# Residue replacements in a minibinder against Cas2

The target is bacterial Cas2, a CRISPR-associated endoribonuclease. The site of interest combines largely hydrophobic strands with neighboring helices and loops that carry aromatic, polar and charged side chains.

Target sequence: MWIVVMFDLPTDTKAARRAYTYFRKKLLQDGFTMMQYSVYIRHCASEENAEVHFGRVERFVPDDGEVRIISITDKQFERMRVYWGKRRKPPEHPPAQLELF

Starting minibinder, 91 residues: GIERAIAFLKKYASPKNAYEKDRILSIIRKGLGQAEPDEENPELTFGDVLEAMSLFRQVIAAAFPDGNAPEARAMRIAMIEAAAELMLLLN

All structures here are modeled, so every effect on binding is a prediction and none is a measurement. Each step applies one or more replacements to the running best, initially the starting design. Replacements always refer to binder residues.

## Step 1: Asp48Thr, Leu50Asp and Glu51Gln

These replacements remove two acids from helix 3 and introduce another in place of a leucine. The starting design has no reliable placement on Cas2, so the old residues have no assignable contacts. The variant underperforms in silico and is dropped. Its placement is also uncertain, and the effects of the three changes cannot be separated.

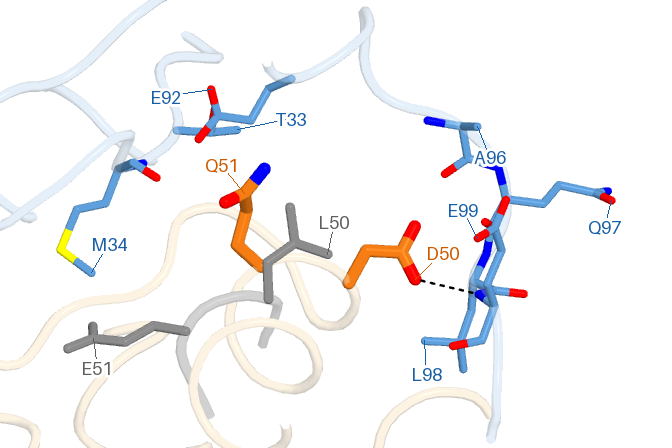
Leu50Asp and Glu51Gln, with the old binder overlaid on the new pose, show old side chains in gray, new ones in orange and target residues, including Thr33, Met34 and Leu98, in blue. The close-ups each come from a single predicted structure, whose polar contacts are dashed; the text follows the consensus of the predictions, so the two can differ.

## Step 2: Leu88Gln

Leu88 in helix 4, which has no established partner, becomes a polar residue of similar size. In silico, the result underperforms the running best. No dependable binding mode emerges, although the loss may reflect a preference for a nonpolar side chain here.

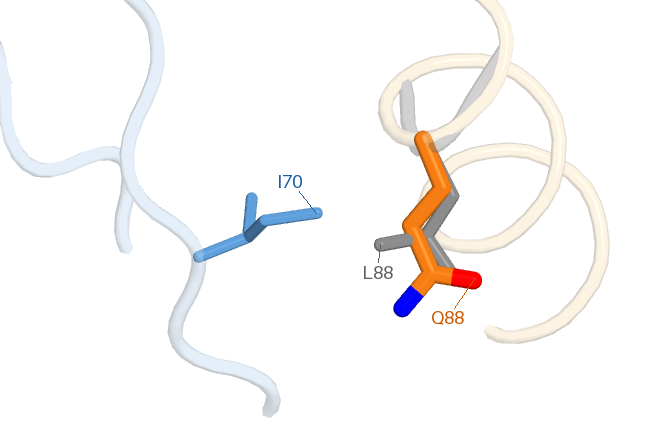
Leu88Gln is shown beside target Ile70.

## Step 3: Gly47Trp, Met53Asn and Ser54Phe

Two small helix 3 residues become bulky aromatics, and a methionine becomes a short amide. None of the originals has defined contacts. This combination underperforms in silico. The complex remains unresolved, leaving crowding and the loss of methionine's flexible, nonpolar chain as possible causes.

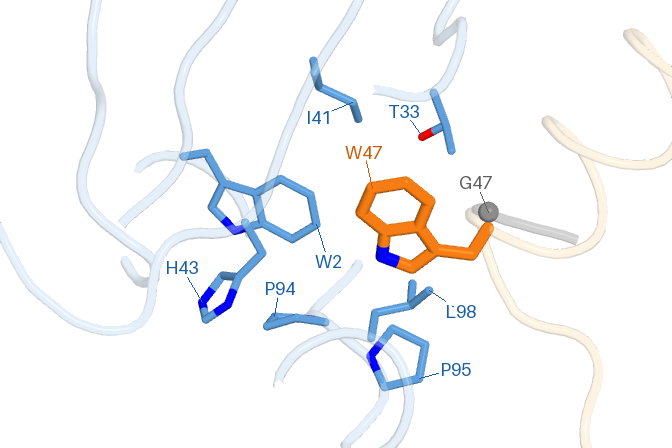
Gly47Trp appears near target Trp2, Ile41 and His43, with the old binder superposed on the new pose.

## Step 4: Asn41Glu

A loop asparagine with unknown contacts gives way to a longer, negatively charged residue. The variant roughly matches the running best in silico and is not retained. The added charge does not settle the binder's position on the target.

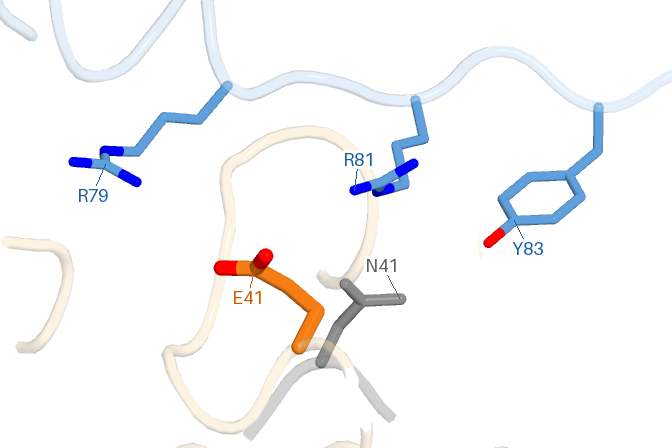
Asn41Glu is drawn with target Arg79, Arg81 and Tyr83.

## Step 5: Ile80Arg

Ile80 in helix 4, also without assignable contacts, is exchanged for a long, positively charged side chain. Arginine underperforms isoleucine in silico. The model gives no trustworthy interface, so the loss of a useful hydrophobic surface is only a tentative explanation.

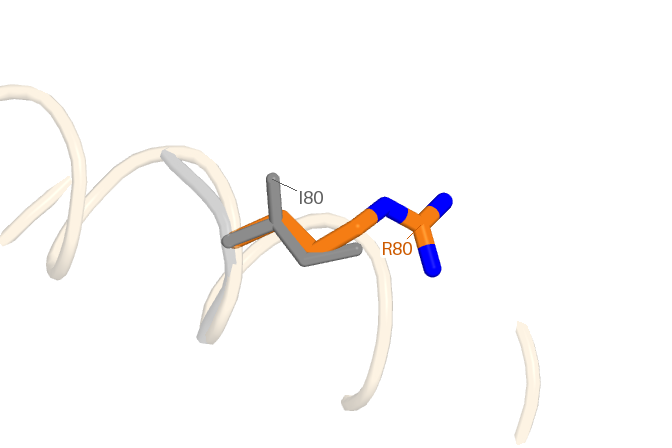
Ile80Arg is shown with the old binder overlaid on the new pose and no target residue close enough to draw.

## Step 6: Asn41Asp, Phe46Leu and Asp48Asn

This set shifts a negative charge from helix 3 to the preceding loop and removes the aromatic ring at position 46. What the old residues touch is undetermined. Together the replacements underperform in silico. With the binding geometry still uncertain, no single change can be blamed.

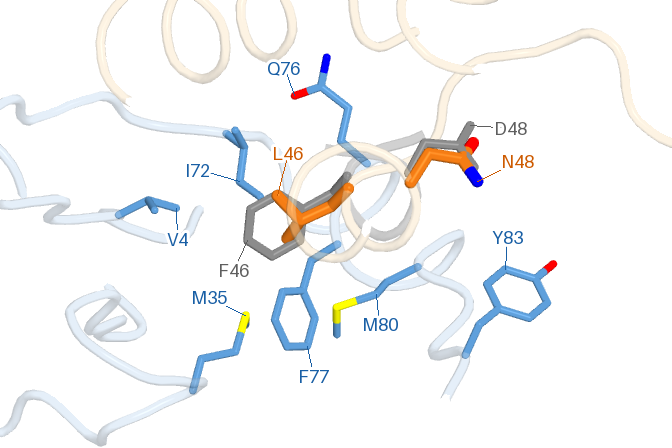
Phe46Leu and Asp48Asn appear with target residues including Val4, Ile72, Phe77 and Met80.

## Step 7: Arg76His

Arg76 in helix 4 has no defined partner in the starting design, and histidine makes it shorter and mostly neutral. The resulting design underperforms in silico. Reach or positive charge may matter here, but there are no reliable contacts to confirm either.

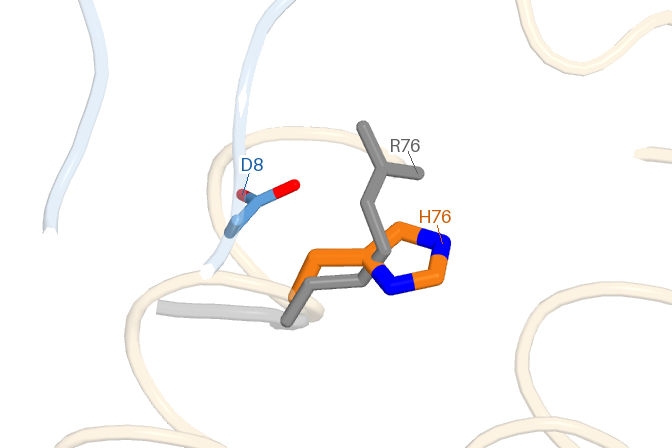
Arg76His is shown next to target Asp8.

## Step 8: Met87Asp

A short acid replaces Met87, a helix 4 residue whose target contacts are unresolved. Against the running best, the variant underperforms in silico. It also lacks a convincing placement. Aspartate is costly to bury and favors helices less than methionine does, and either property could contribute.

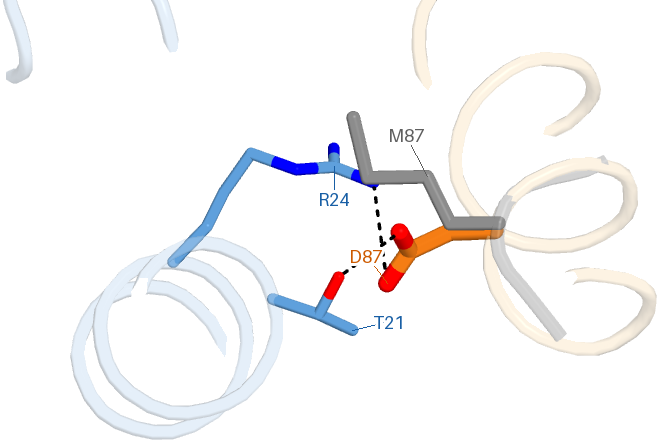
Met87Asp lies near target Thr21 and Arg24, with the old binder superposed on the new pose.

## Step 9: Leu50Gln, Ala83Ser and Leu88Val

Position 50 in helix 3 and position 83 in helix 4 become polar, while Leu88 becomes smaller and beta-branched. None has an established contact beforehand. In silico, the set underperforms. Reduced nonpolar surface is a plausible cause, although the uncertain complex cannot show where it matters.

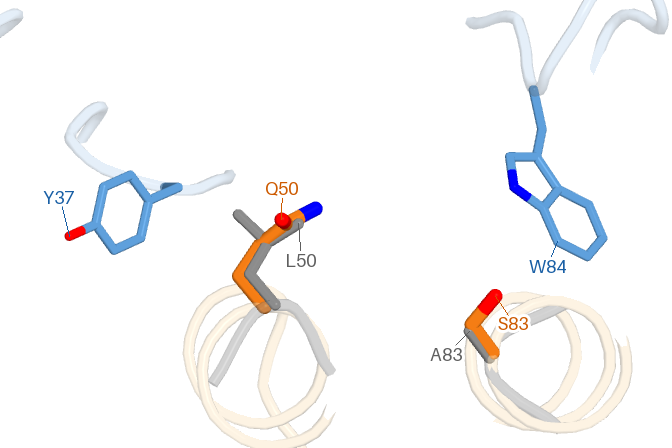
Leu50Gln and Ala83Ser are drawn with target Tyr37 and Trp84, the old binder overlaid on the new pose.

## Step 10: Leu90Gln

Leu90, in the C-terminal tail and without a known partner, becomes glutamine. This replacement underperforms in silico, and the starting design remains the running best. Neither model offers dependable contacts that would explain the difference.

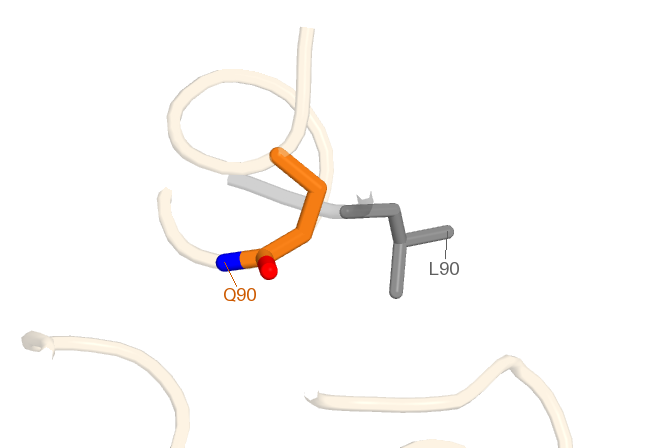
Leu90Gln is shown with the old binder superposed on the new pose and no target residue within drawing range.

## Step 11: Glu36Asp

Glu36, a loop residue with no assignable contacts, is shortened by one methylene group and keeps its charge. The variant outperforms the starting design in silico by a wide margin and becomes the running best.

The binder now has a well-defined predicted placement, with helices 3 and 4 against Cas2. Asp36 itself makes no persistent contact with the target, so direct interactions do not explain the gain. The shorter acid may favor a loop conformation that helps position the binding helices.

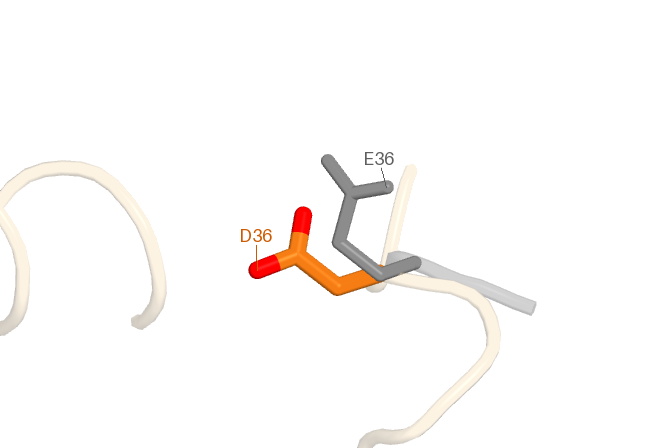
Glu36Asp is shown with no target residue near enough to draw.

## Step 12: Phe46Tyr, Leu50Ala and Arg76His

In the running best, binder Phe46 rests against target Val4, Ile72, Phe77 and Met80. Binder Leu50 contacts target Met35 and Gln36, with a backbone hydrogen bond to the latter, and binder Arg76 forms a salt bridge with target Asp8. Replacing all three yields a design that greatly underperforms in silico and is discarded.

The defined placement is lost. Tyrosine may push a hydroxyl into a hydrophobic patch, alanine offers less packing surface, and histidine is poorly suited to keeping the salt bridge. Arg76His was also unfavorable alone, but its share of this loss is unknown.

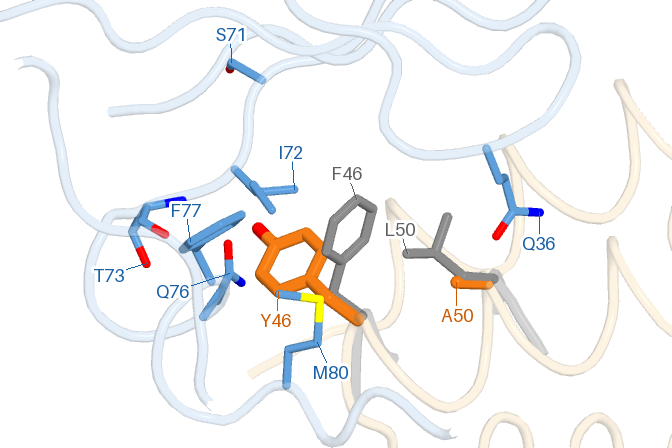
Phe46Tyr and Leu50Ala appear near target Gln36, Ile72, Phe77 and Met80, with the variant overlaid on the earlier design's pose.

## Step 13: Phe46Ile, Leu50Phe and Leu88Phe

These replacements change shape while preserving hydrophobicity. Beforehand, binder Phe46 occupies the patch around target Phe77, binder Leu50 lies against target Met35 and Gln36, and binder Leu88 meets target Ile70. In silico, the variant underperforms the running best severely.

It can no longer be placed reliably. Hydrophobicity alone appears insufficient: isoleucine may underfill the space at position 46, or the new rings may crowd spaces that suit leucine.

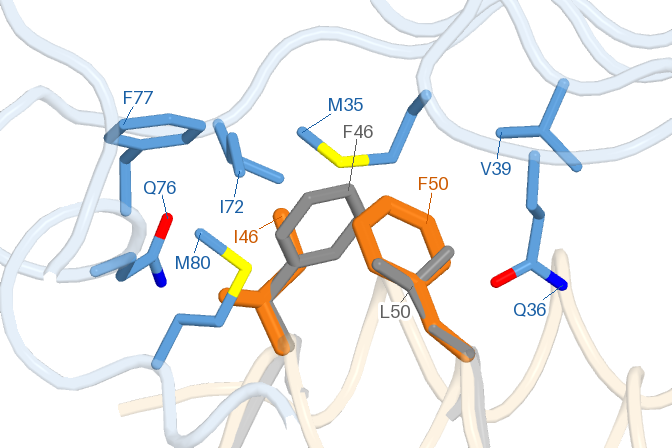
Leu50Phe and Phe46Ile are drawn near target Met35, Val39, Ile72 and Phe77, with the variant superposed on the earlier design's pose.

## Step 14: Met87Ile

Met87 in helix 4, which lies against target strand residues Val4, Met6 and Ile70, becomes isoleucine. The new design outperforms the running best in silico, and the replacement is carried forward with Glu36Asp.

Ile87 keeps the contacts with target Met6 and Ile70 but loses Val4, while binder Ala83 now also meets target Met6. A shorter, less flexible hydrophobic residue may let the helix settle more snugly on the strands. A need for nonpolar packing would also fit the earlier loss with aspartate.

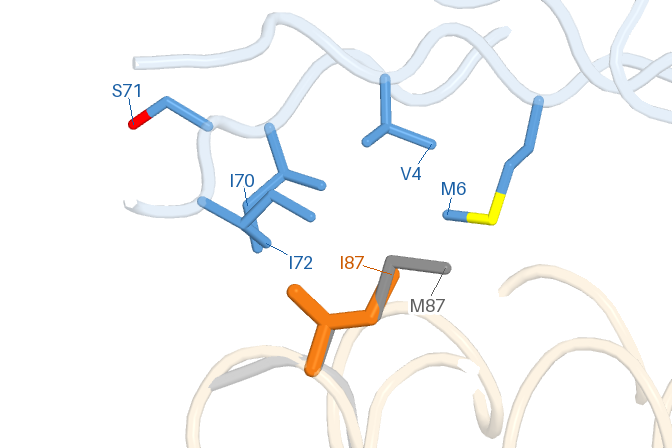
Met87Ile is shown among target residues including Val4, Met6 and Ile70.

## Step 15: Lys16Glu

This replacement reverses the charge of a loop residue that has no lasting contact with Cas2. Performance in silico is essentially unchanged, and lysine stays. Glu16 likewise does not engage the target. A backbone hydrogen bond appears elsewhere, from binder Asn91 to target Arg79, without evident benefit.

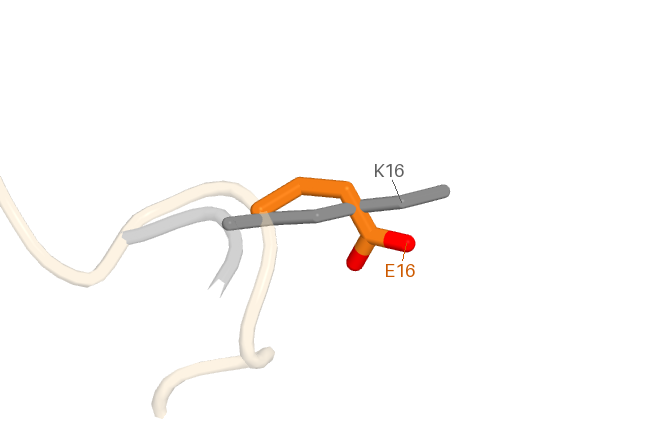
Lys16Glu appears with no target residue in drawing range.

## Step 16: Asp22Asn

Asp22 in helix 2, which makes no consistent target contact, becomes its neutral amide counterpart. The variant is about level with the running best in silico and is not kept. Asn22 also stays out of the interface, which probably explains the tolerance. The bond from binder Asn91 to target Arg79 appears here too, again with no clear advantage.

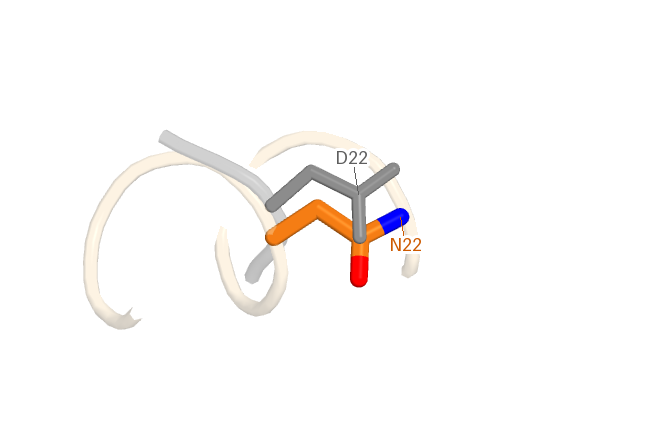
Asp22Asn is shown with no target residue close enough to include.

## Step 17: Phe8Asp, Tyr19Arg and Phe56Tyr

Aromatic residues in helices 1 and 2 become charged, and one in helix 3 gains a hydroxyl. None touches Cas2 consistently beforehand. The combination outperforms the running best in silico, and all three replacements are retained.

The new residues make no persistent target contacts either, so the interface offers no direct explanation. Greater polarity may favor the binder's own fold or surface, but no individual replacement can be credited.

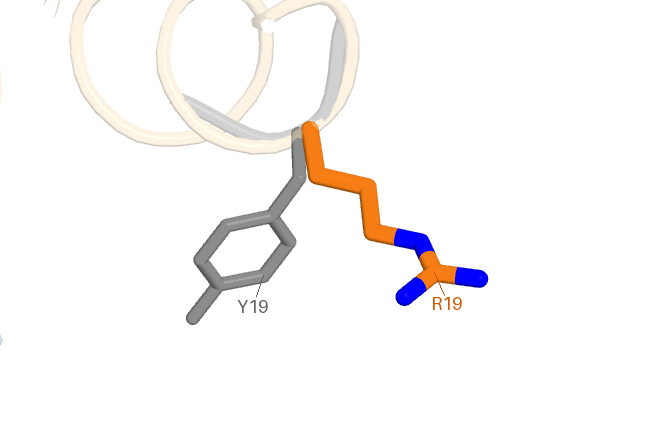
Tyr19Arg is shown with the old binder overlaid on the new pose and no target residue near enough to draw.

## Step 18: Asn41Leu, Glu43Asp and Leu50Ile

In the loop before helix 3, binder Asn41 rests on target Tyr83, and binder Glu43 forms a salt bridge with target Arg79. Binder Leu50 now contacts target Met35, Gln36 and Trp84. With all three replaced, the design underperforms in silico by a large margin and is dropped.

Leu41 still meets target Tyr83, but Asp43 only grazes target Arg79. Ile50 keeps its contact with target Met35 and its backbone hydrogen bond, while losing the packing against target Gln36 and Trp84. Elsewhere, binder Phe46 reaches target Met35, and binder Arg57 gains hydrogen bonds to target Gln36 and the Tyr37 backbone. These additions apparently cannot offset an acid too short for the salt bridge and a poorer fit at position 50, although neither cause is isolated.

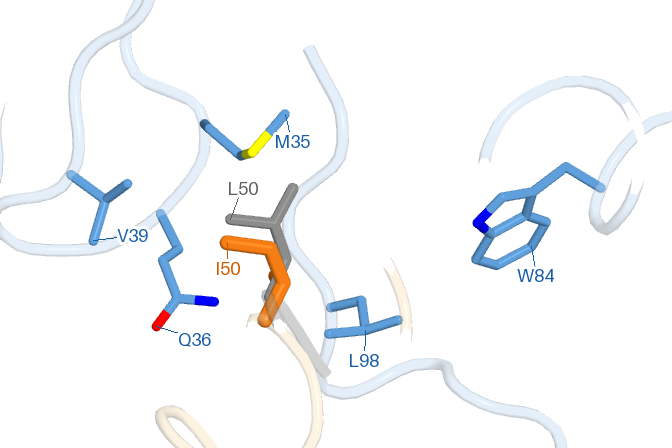
Leu50Ile is drawn with target residues including Met35, Gln36 and Trp84.

## The final design

The overall best is the design from step 17, which carries Phe8Asp, Tyr19Arg, Glu36Asp, Phe56Tyr and Met87Ile. It far outperforms the starting design in silico and has a confidently predicted interface. Of the replaced residues, only Ile87 steadily contacts Cas2.

Final sequence: GIERAIADLKKYASPKNAREKDRILSIIRKGLGQADPDEENPELTFGDVLEAMSLYRQVIAAAFPDGNAPEARAMRIAMIEAAAELILLLN

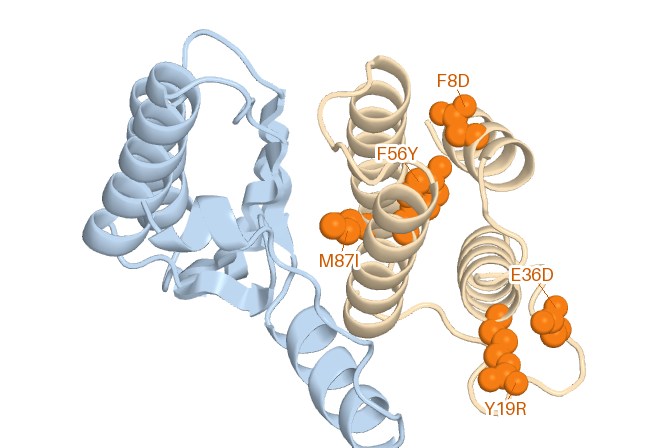
The final complex shows the target in pale blue and the binder in pale orange, with side chains that differ from the start as orange spheres.

## What Cas2 wants from a binder

The predictions favor two helices that present a closely fitted hydrophobic face. On binder helix 3, aromatic Phe46 covers target Val4, Ile72, Phe77 and Met80. Binder Leu50 fits against target Met35, Gln36 and Trp84, and binder Met53 meets target Met6 and Val39. On helix 4, binder Ala83, Ile87 and Leu88 together cover target Met6 and Ile70, with isoleucine preferred to methionine at position 87. Binder Ile80 adds aliphatic packing against target Phe7, Asp8 and Arg68.

Around this face, the favored model pairs long, charged side chains with opposite charges. Binder Glu43, Arg73, Arg76 and Glu81 form salt bridges with target Arg79, Asp64, Asp8 and Arg68, respectively, although positions 73 and 81 are never varied.

The predictions disfavor the polar or charged replacements tried at binder positions 80, 87, 88 and 90, as well as histidine at 76. They also suggest keeping Glu43, Phe46 and Leu50, with the caveat that these are altered only alongside other residues. Finally, they favor aspartate at position 36 and, as a group, more polar residues at 8, 19 and 56, which suggests that positions outside the interface influence how well the binding face is presented.